# Fitting a minibinder to endonuclease YncB

How can a small protein grip a surface that is partly greasy and partly charged? This site on YncB, a thermonuclease-family endonuclease from Pseudomonadota, posed that problem. It presented a strand edge with backbone groups available for pairing, hydrophobic side chains on that strand and a nearby helix, and acidic and basic residues all around. Burying the greasy parts risked stripping water from the charges without giving them new partners.

The target sequence: MVWRCVVLAVVFTTSATCLSAEPSNISGVASVIDADTIEVHGQRIRLFGIDAIESSQACTRDDGSTWRCGKDSAFALADHIARSPIDCDVRDVDRYGRLIAVCRKGKEDINAWLVRNGWAVAYTDYSVDYVGEQRLAEKEKRGIWSASFEMPWTWRRNR

The starting binder, 70 residues long: GYYYAYFYYQGKRYMVRMPGDPDDPDPDADDPYADDPYPDYFDPDDMSPEDRREFYAYMAEINPRFAAAQ

Structure prediction before any mutation:
């Protein structure tokens, strides 16, 4: 949400026009593109501060078998939010026009939920907000931490 | 280009091929499931015609990009 503070001074008051931007918000039912990318009201949203396993990315289990963990991470998000309205607090816009946001299902931070359950990693180039959740997911071997995987930024670079 | 999204409807996860901008590549246009032999999602084309119409009406209500493509 963007708000503006306009103080129109008559002759004897301040002439300050205060134009400030509030963080933009968007709310609605989401569709899931992958575990860190959703769409609400036709607006593409990239989840802030995290990096999810890419939908086409795979993990390797301890027995050497392939696990399509990127597919399962997208499914985990889709099933978790289902048809619940999602409230997104926009922090930025990227060069593709995607909103960069922290999104909530009710009071639950979905970005945190993804990291806590091992579907995404904390993206510390952008924020340290989710490092604690990642440490817990690692310790408990949740999601991708039960397997071997390439970090999403490395995987993207190599393909 | 086109892209794929998962949409939850009446207790089921549906994969929907979303309309994109036909003149521009979509940064999320990858179809990572094109060769997946074990899809774990539903196809709207398997719905009855009446149920599919209701599903698409719901999709159009919540996503203007889909409504613009109709």
């Amino acid at each position: 949400m963007v708000w503006r503070c306009v103080v129109l001074a008559v002759v004897f008051t301040t002439s300050a026009t205060c134009l400030s931007a509030e963080p933009s918000n968007i709310s609605g039912v989401a569709s899931v593109i992958d575990a860190d990318t959703i769409e609400v009201h036709g607006q593409r949203i990239r989840l802030f501060g995290i990096d999810a396993i890419e939908s086409s990315q795979a993990c390797t289990r301890d027995d050497g078998s392939t696990w399509r963990c990127g597919k399962d991470s997208a499914f985990a998000l889709a099933d978790h939010i289902a048809r619940s309205p999602i409230d997104c607090d926009v922090r930025d816009v990227d060069r593709y026009g995607r909103l960069i946001a922290v999104c909530r299902k009710g009071k639950e931070d979905i970005n945190a939920w993804l990291v806590r359950n091992g579907w995404a990693v904390a993206y510390t180039d952008y924020s340290v907000d989710y490092v604690g959740e990642q440490r817990l997911a690692e310790k408990e071997k949740r999601g991708i931490w039960s397997a071997s995987f390439e970090m999403p930024w490395t995987w993207r670079r190599n393909r | 280009g086109y892209y794929y999204a998962y949409f939850y409807y009446q207790g089921k996860r549906y994969m929907v091929r979303m309309p994109g901008d036909p003149d521009d590549p979509d940064p999320d246009a990858d179809d990572p499931y094109a060769d997946d032999p074990y899809p774990d999602y539903f196809d709207p084309d398997d719905m009855s015609p009446e149920d599919r119409r209701e599903f698409y009406a719901y999709m159009a209500e919540i996503n203007p990009r889909f409504a613009a493509a109709q």

All the structures and binding effects here came from a prediction model, and none from a laboratory experiment. Each round made one or two replacements in the template, meaning the best design up to that point.

## Along the target's strands

Round one put threonine in place of the binder's Asn63 and isoleucine in place of Pro64. The predicted outcome was a loss of binding. Asn63 had hydrogen-bonded to the target's Glu39, while Pro64 rested against its His41 and Gly42. The variant could not be placed reliably. Threonine's shorter reach or the loss of a helix-starting proline might have been responsible, and the template stayed as it was.

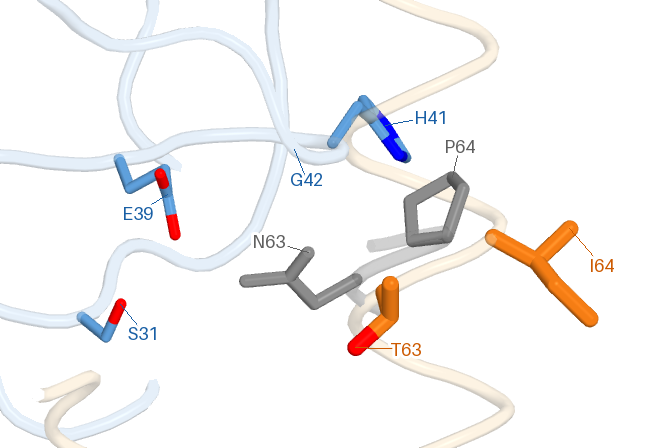
Threonine and isoleucine in place of Asn63 and Pro64, overlaid on the earlier pose near Ser31, Glu39, His41 and Gly42, with old side chains gray, new ones orange and target residues blue. Each close-up shows one of several predicted models, with close polar atoms joined by dashes; some don't hold up in repeat predictions, and the text doesn't count them.

Round two brought serine in place of Ala5 and asparagine in place of Asp36. Following these replacements, the binder was predicted to bind more weakly. Ala5, on its first strand, had grazed the target's Val32 and Ile33; Asp36, in a loop, had formed a salt bridge with the target's Lys71. No dependable pose emerged. A hydroxyl beside greasy residues and a neutralized charge were both plausible costs.

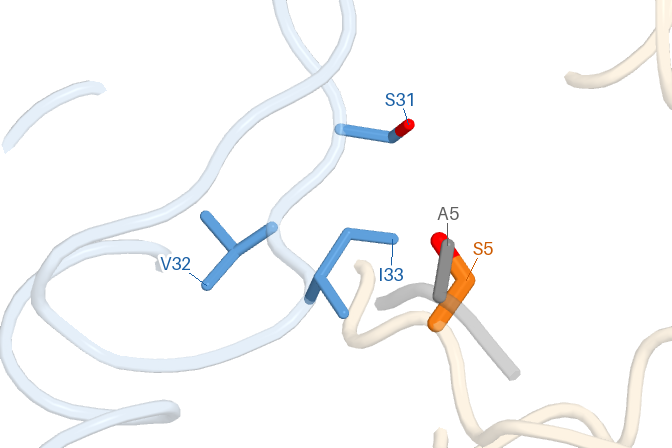
Serine in place of Ala5, near the target's Ser31, Val32 and Ile33.

Round three tried phenylalanine in place of Ala5, which improved predicted affinity. Where the methyl group had hardly reached the target, the ring lay across Ser31, Ile33 and Glu39, apparently filling unused space. Elsewhere, the binder's Met15 settled against the target's Lys71 and Phe75, and its Asp21 took over from Asp28 in pairing with the target's Arg44. This became the template.

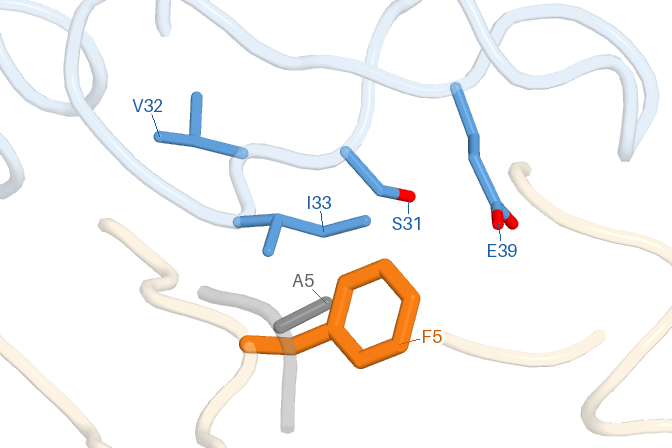
Phenylalanine in place of Ala5, beside the target's Ser31, Val32, Ile33 and Glu39.

## Between strand, helix and loops

Round four put glutamate in place of both Tyr6 and Asp26. With these present, the binder's hold was expected to loosen greatly. Tyr6 had paired its backbone with the target's Val32, nestled among Val32, Ile33, Ser55, Ala74 and Phe75, and hydrogen-bonded to Lys71. Asp26 had by now been pairing with the target's Arg159. The model found no convincing pose, and a charge in that largely hydrophobic pocket seemed the likelier cause.

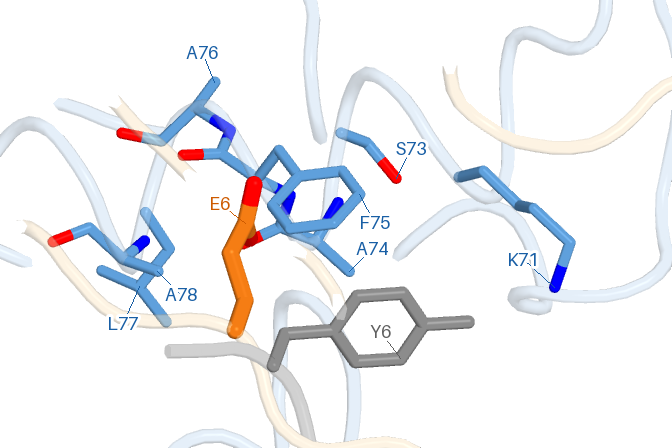
Glutamate in place of Tyr6, overlaid on the earlier pose near the target's Lys71, Ala74, Phe75 and Ala78.

Round five's variant, with asparagine in place of Asp23 and methionine in place of Arg65, showed reduced binding in the prediction. Position 23 brushed the target's Tyr96 either way. Arg65, on the binder's second helix, had formed a salt bridge with the target's Glu39, which methionine could not do, and neighboring Pro64 lost its contacts with His41 and Gly42. The bridge may have been worth more than relief from the like charge of the target's Arg44.

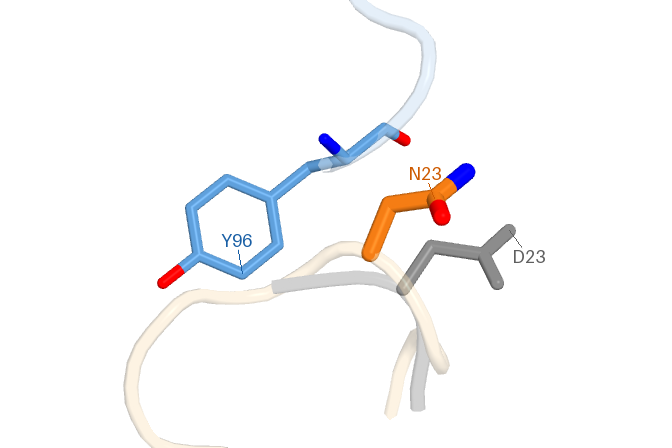
Asparagine in place of Asp23, near the target's Tyr96.

In round six, glutamine in place of Tyr3 and tryptophan in place of Arg13 sent predicted affinity sharply down. Tyr3 had leaned on the target's Ile33. Arg13, on the binder's second strand, had lain over the target's Phe75 while bridging Asp72 and Asp79. No trustworthy pose remained. Tryptophan could not balance those acids, though the missing tyrosine ring might also have mattered.

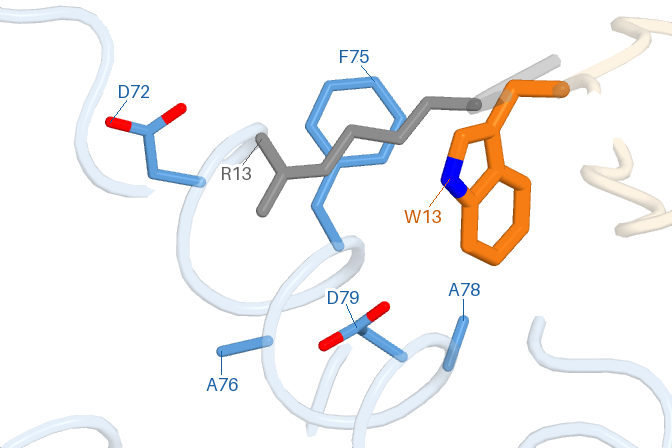
Tryptophan in place of Arg13, facing the target's Asp72, Phe75 and Asp79.

Round seven put alanine in place of Tyr6 and leucine in place of Met15. The computed outcome was a large loss of binding. Both original side chains had touched the target's Phe75, and the variant had no reliable placement. Alanine presumably left the pocket nearly empty, while branched leucine may have fitted less easily than flexible methionine.

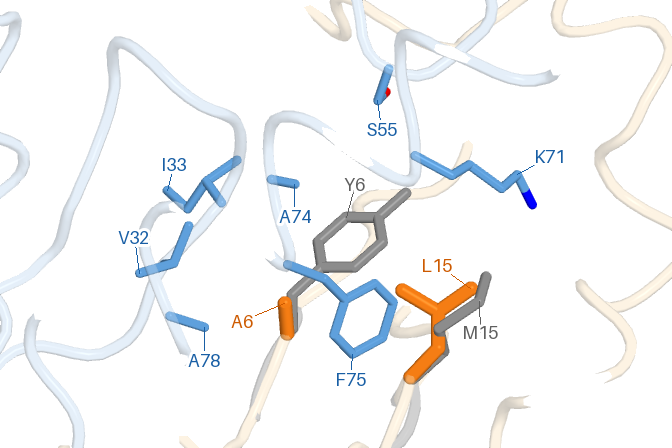
Alanine and leucine in place of Tyr6 and Met15, near the target's Val32, Ile33, Lys71 and Phe75.

Round eight brought phenylalanine in place of Tyr6 and tyrosine in place of Asp26, after which the binder was predicted to bind more strongly. Phe6 kept the backbone pairing and the pocket contacts, packing against the target's Lys71 instead of hydrogen-bonding to it. Tyr26 still rested on the target's Arg156 but gave up the bridge to Arg159. Meanwhile the binder's Asp36 paired with the target's Arg68 and Lys71. Neither replacement could be credited alone, but the hydroxyl at position 6 looked dispensable. Both were carried into the template.

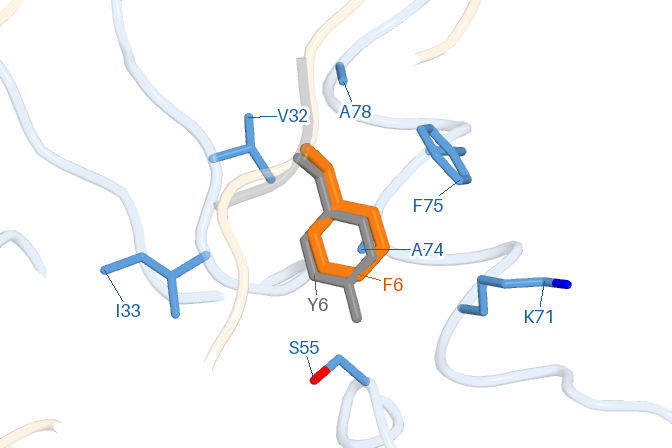
Phenylalanine in place of Tyr6, among the target's Val32, Ile33, Ser55, Lys71, Ala74 and Phe75.

## The margins of the interface

Round nine tried glycine in place of Phe7 and aspartate in place of Tyr33, which greatly weakened predicted affinity. Position 7 only skimmed the target before and after. Tyr33 had hydrogen-bonded to the backbone of the target's Ser55 and lain against Ser55, Arg68 and Lys71; aspartate offered just a salt bridge to Arg68. The binder's Met15 also slipped off the target's Phe75. This round could not divide the cost between the replacements.

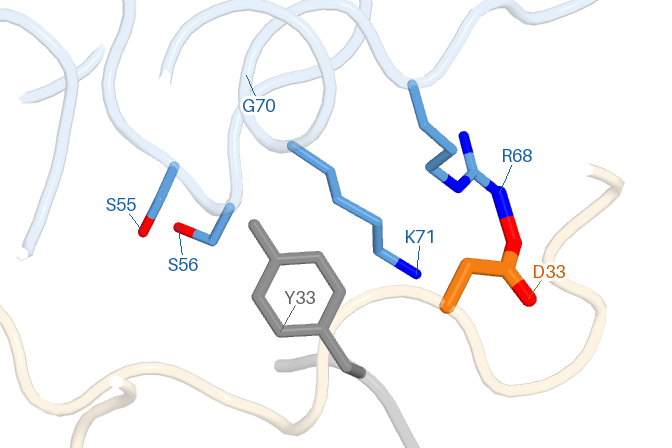
Aspartate in place of Tyr33, near the target's Ser55, Arg68 and Lys71.

Round ten put serine in place of Glu61, and the binder's hold was expected to stay about the same. Neither side chain, on the binder's first helix, made lasting contact with the target, and some loop contacts shifted elsewhere. The template kept its glutamate.

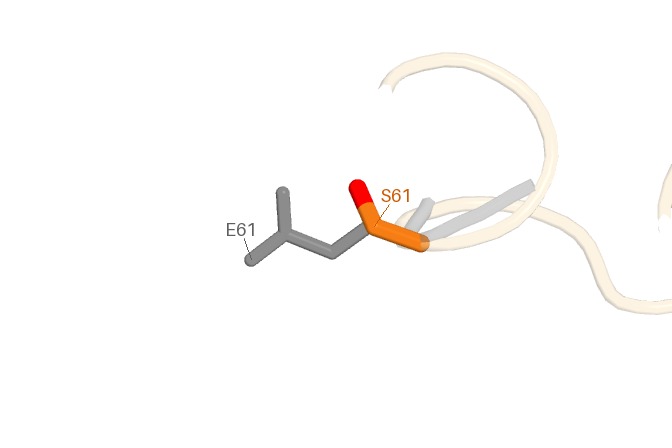
Serine in place of Glu61, with no target residue near enough to be drawn.

Round eleven's variant, with glycine in place of Phe7 alone, showed much reduced binding in the model. Phe7 had only grazed the target's Ser31, Phe75 and Ala78, so its direct contacts explained little. Glycine favors strands poorly and may have loosened the one carrying Phe5 and Phe6, or left a gap in the binder's own packing. This replacement could therefore have accounted for round nine by itself.

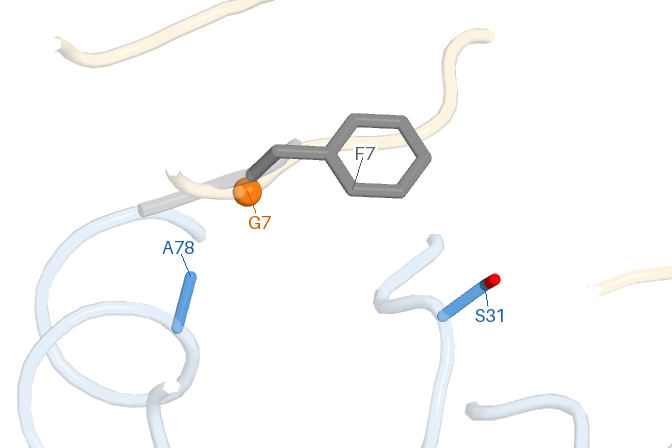
Glycine in place of Phe7, near the target's Ser31 and Ala78.

In round twelve, phenylalanine in place of Tyr8 and leucine in place of Pro37 drove predicted affinity far down. Either ring at position 8 lay against the target's Asp79, and Pro37 had made only a glancing contact with Arg68. Farther along the binder's loop, Tyr26, Asp28 and Pro32 lost contacts with the target's Arg156, Arg159 and Arg68, respectively. Proline may have held that loop in shape, although the lost hydroxyl could not be excluded.

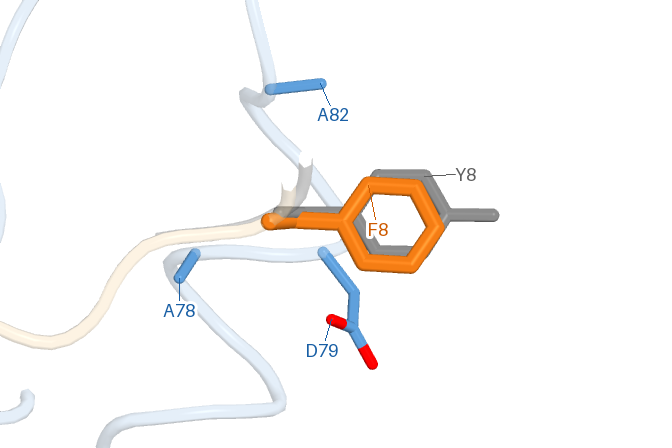
Phenylalanine in place of Tyr8, beside the target's Ala78, Asp79 and Ala82.

Round thirteen combined serine in place of Glu61 with leucine in place of Ala69. The predicted outcome was a gain in binding. Neither position touched the target consistently, before or after. The binder's loop contacts rearranged, with Tyr38 and Asp40 engaging the target's Arg68 as Pro32 and Tyr33 released it. Since serine alone had made no real difference, leucine seemed to matter, alone or with serine, perhaps by steadying the binder's second helix. Both entered the template.

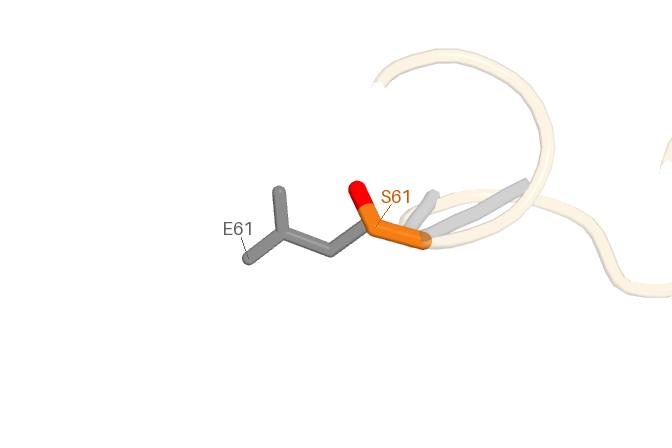
Serine in place of Glu61, with no target residue in drawing range.

## Around Phe75 and Ile33

Round fourteen put glutamate in place of Tyr41 and histidine in place of Ile62. Following this, the binder was predicted to bind far more weakly. Tyr41 had covered the target's Lys71 and Phe75, and Ile62 had met its Val29. No credible pose was found, possibly because both replacements brought polar groups to hydrophobic contacts.

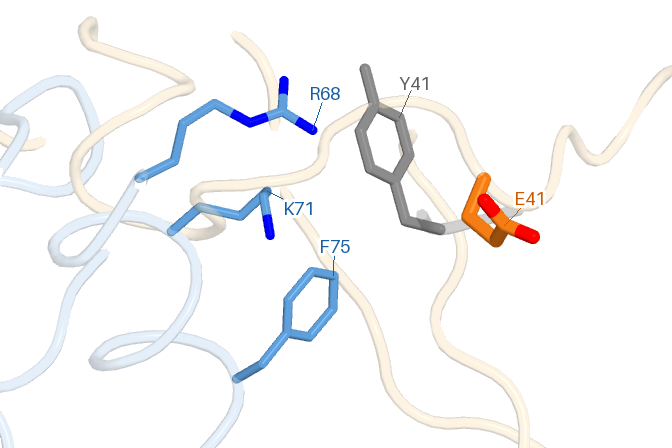
Glutamate in place of Tyr41, overlaid on the earlier pose near the target's Arg68, Lys71 and Phe75.

Round fifteen tried isoleucine in place of Arg13 and phenylalanine in place of Tyr14, which severely weakened predicted affinity. Isoleucine touched the target's Phe75, Ala78 and Asp79, but the bridges to Asp72 and Asp79 vanished. Position 14 lost only a faint contact. The pose shifted, pulling the binder's Phe6 off the target's Val32 and Ile33. As in round six, the missing positive charge was a reasonable suspect.

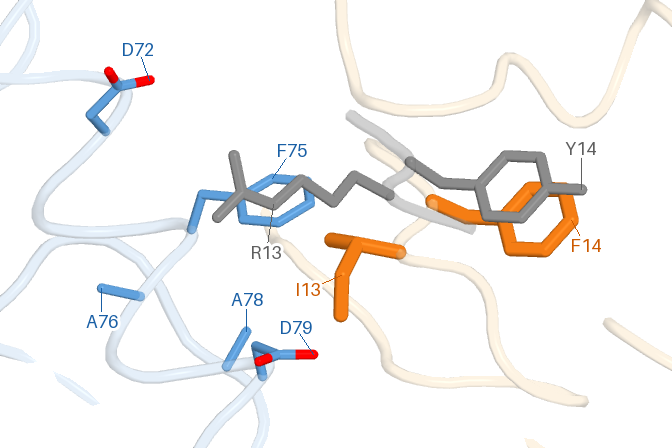
Isoleucine and phenylalanine in place of Arg13 and Tyr14, near the target's Asp72, Phe75 and Asp79.

Round sixteen put tryptophan in place of Tyr3 and glutamate in place of Tyr26. With these present, the binder's hold was expected to loosen considerably. Tryptophan kept the contact with the target's Ile33 and reached Arg44, while glutamate traded packing on Arg156 for a salt bridge to Arg159. These contacts did not explain so large a decline.

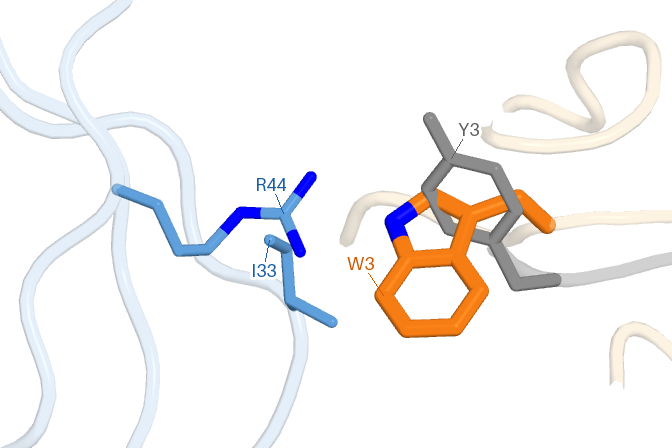
Tryptophan in place of Tyr3, beside the target's Ile33 and Arg44.

## The interface as a whole

The best design came from round thirteen and carried Phe5, Phe6, Tyr26, Ser61 and Leu69. Its interface was modelled with confidence, and its predicted binding was far better than the starting binder's.

Its sequence: GYYYFFFYYQGKRYMVRMPGDPDDPYPDADDPYADDPYPDYFDPDDMSPEDRREFYAYMASINPRFAALQ

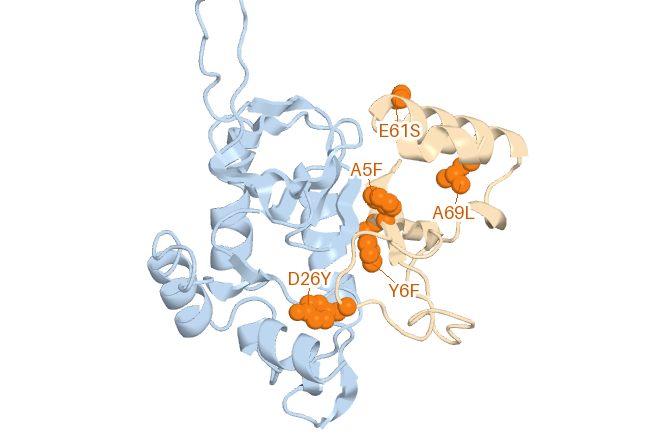
The whole complex, with the target pale blue, the binder pale orange and the side chains changed from the start shown as orange spheres.

The predictions favored a binder strand paired with the target's Val32 and carrying two aromatic rings: position 5 over Ser31, Ile33 and Glu39, and position 6 between the target's strand and helix. Around the target's Phe75, they favored nonpolar cover from Met15 and Tyr41, with Arg13 meeting Asp72 and Asp79. At the rim, binder aspartates faced Arg44, Arg68 and Lys71, Asn63 and Arg65 engaged Glu39, and Tyr26 lay on Arg156.

They disfavored glycine at position 7, despite how little that residue touched the target. On the less certain evidence of paired replacements, they also argued against a small or charged residue at position 6, an uncharged one at 13 or 65, polar substitutes at 41 and 62, and removing the prolines at 37 and 64. Overall, the predictions favored rings on the greasy center, complementary charges around it, and a binder backbone firm enough to hold both in place.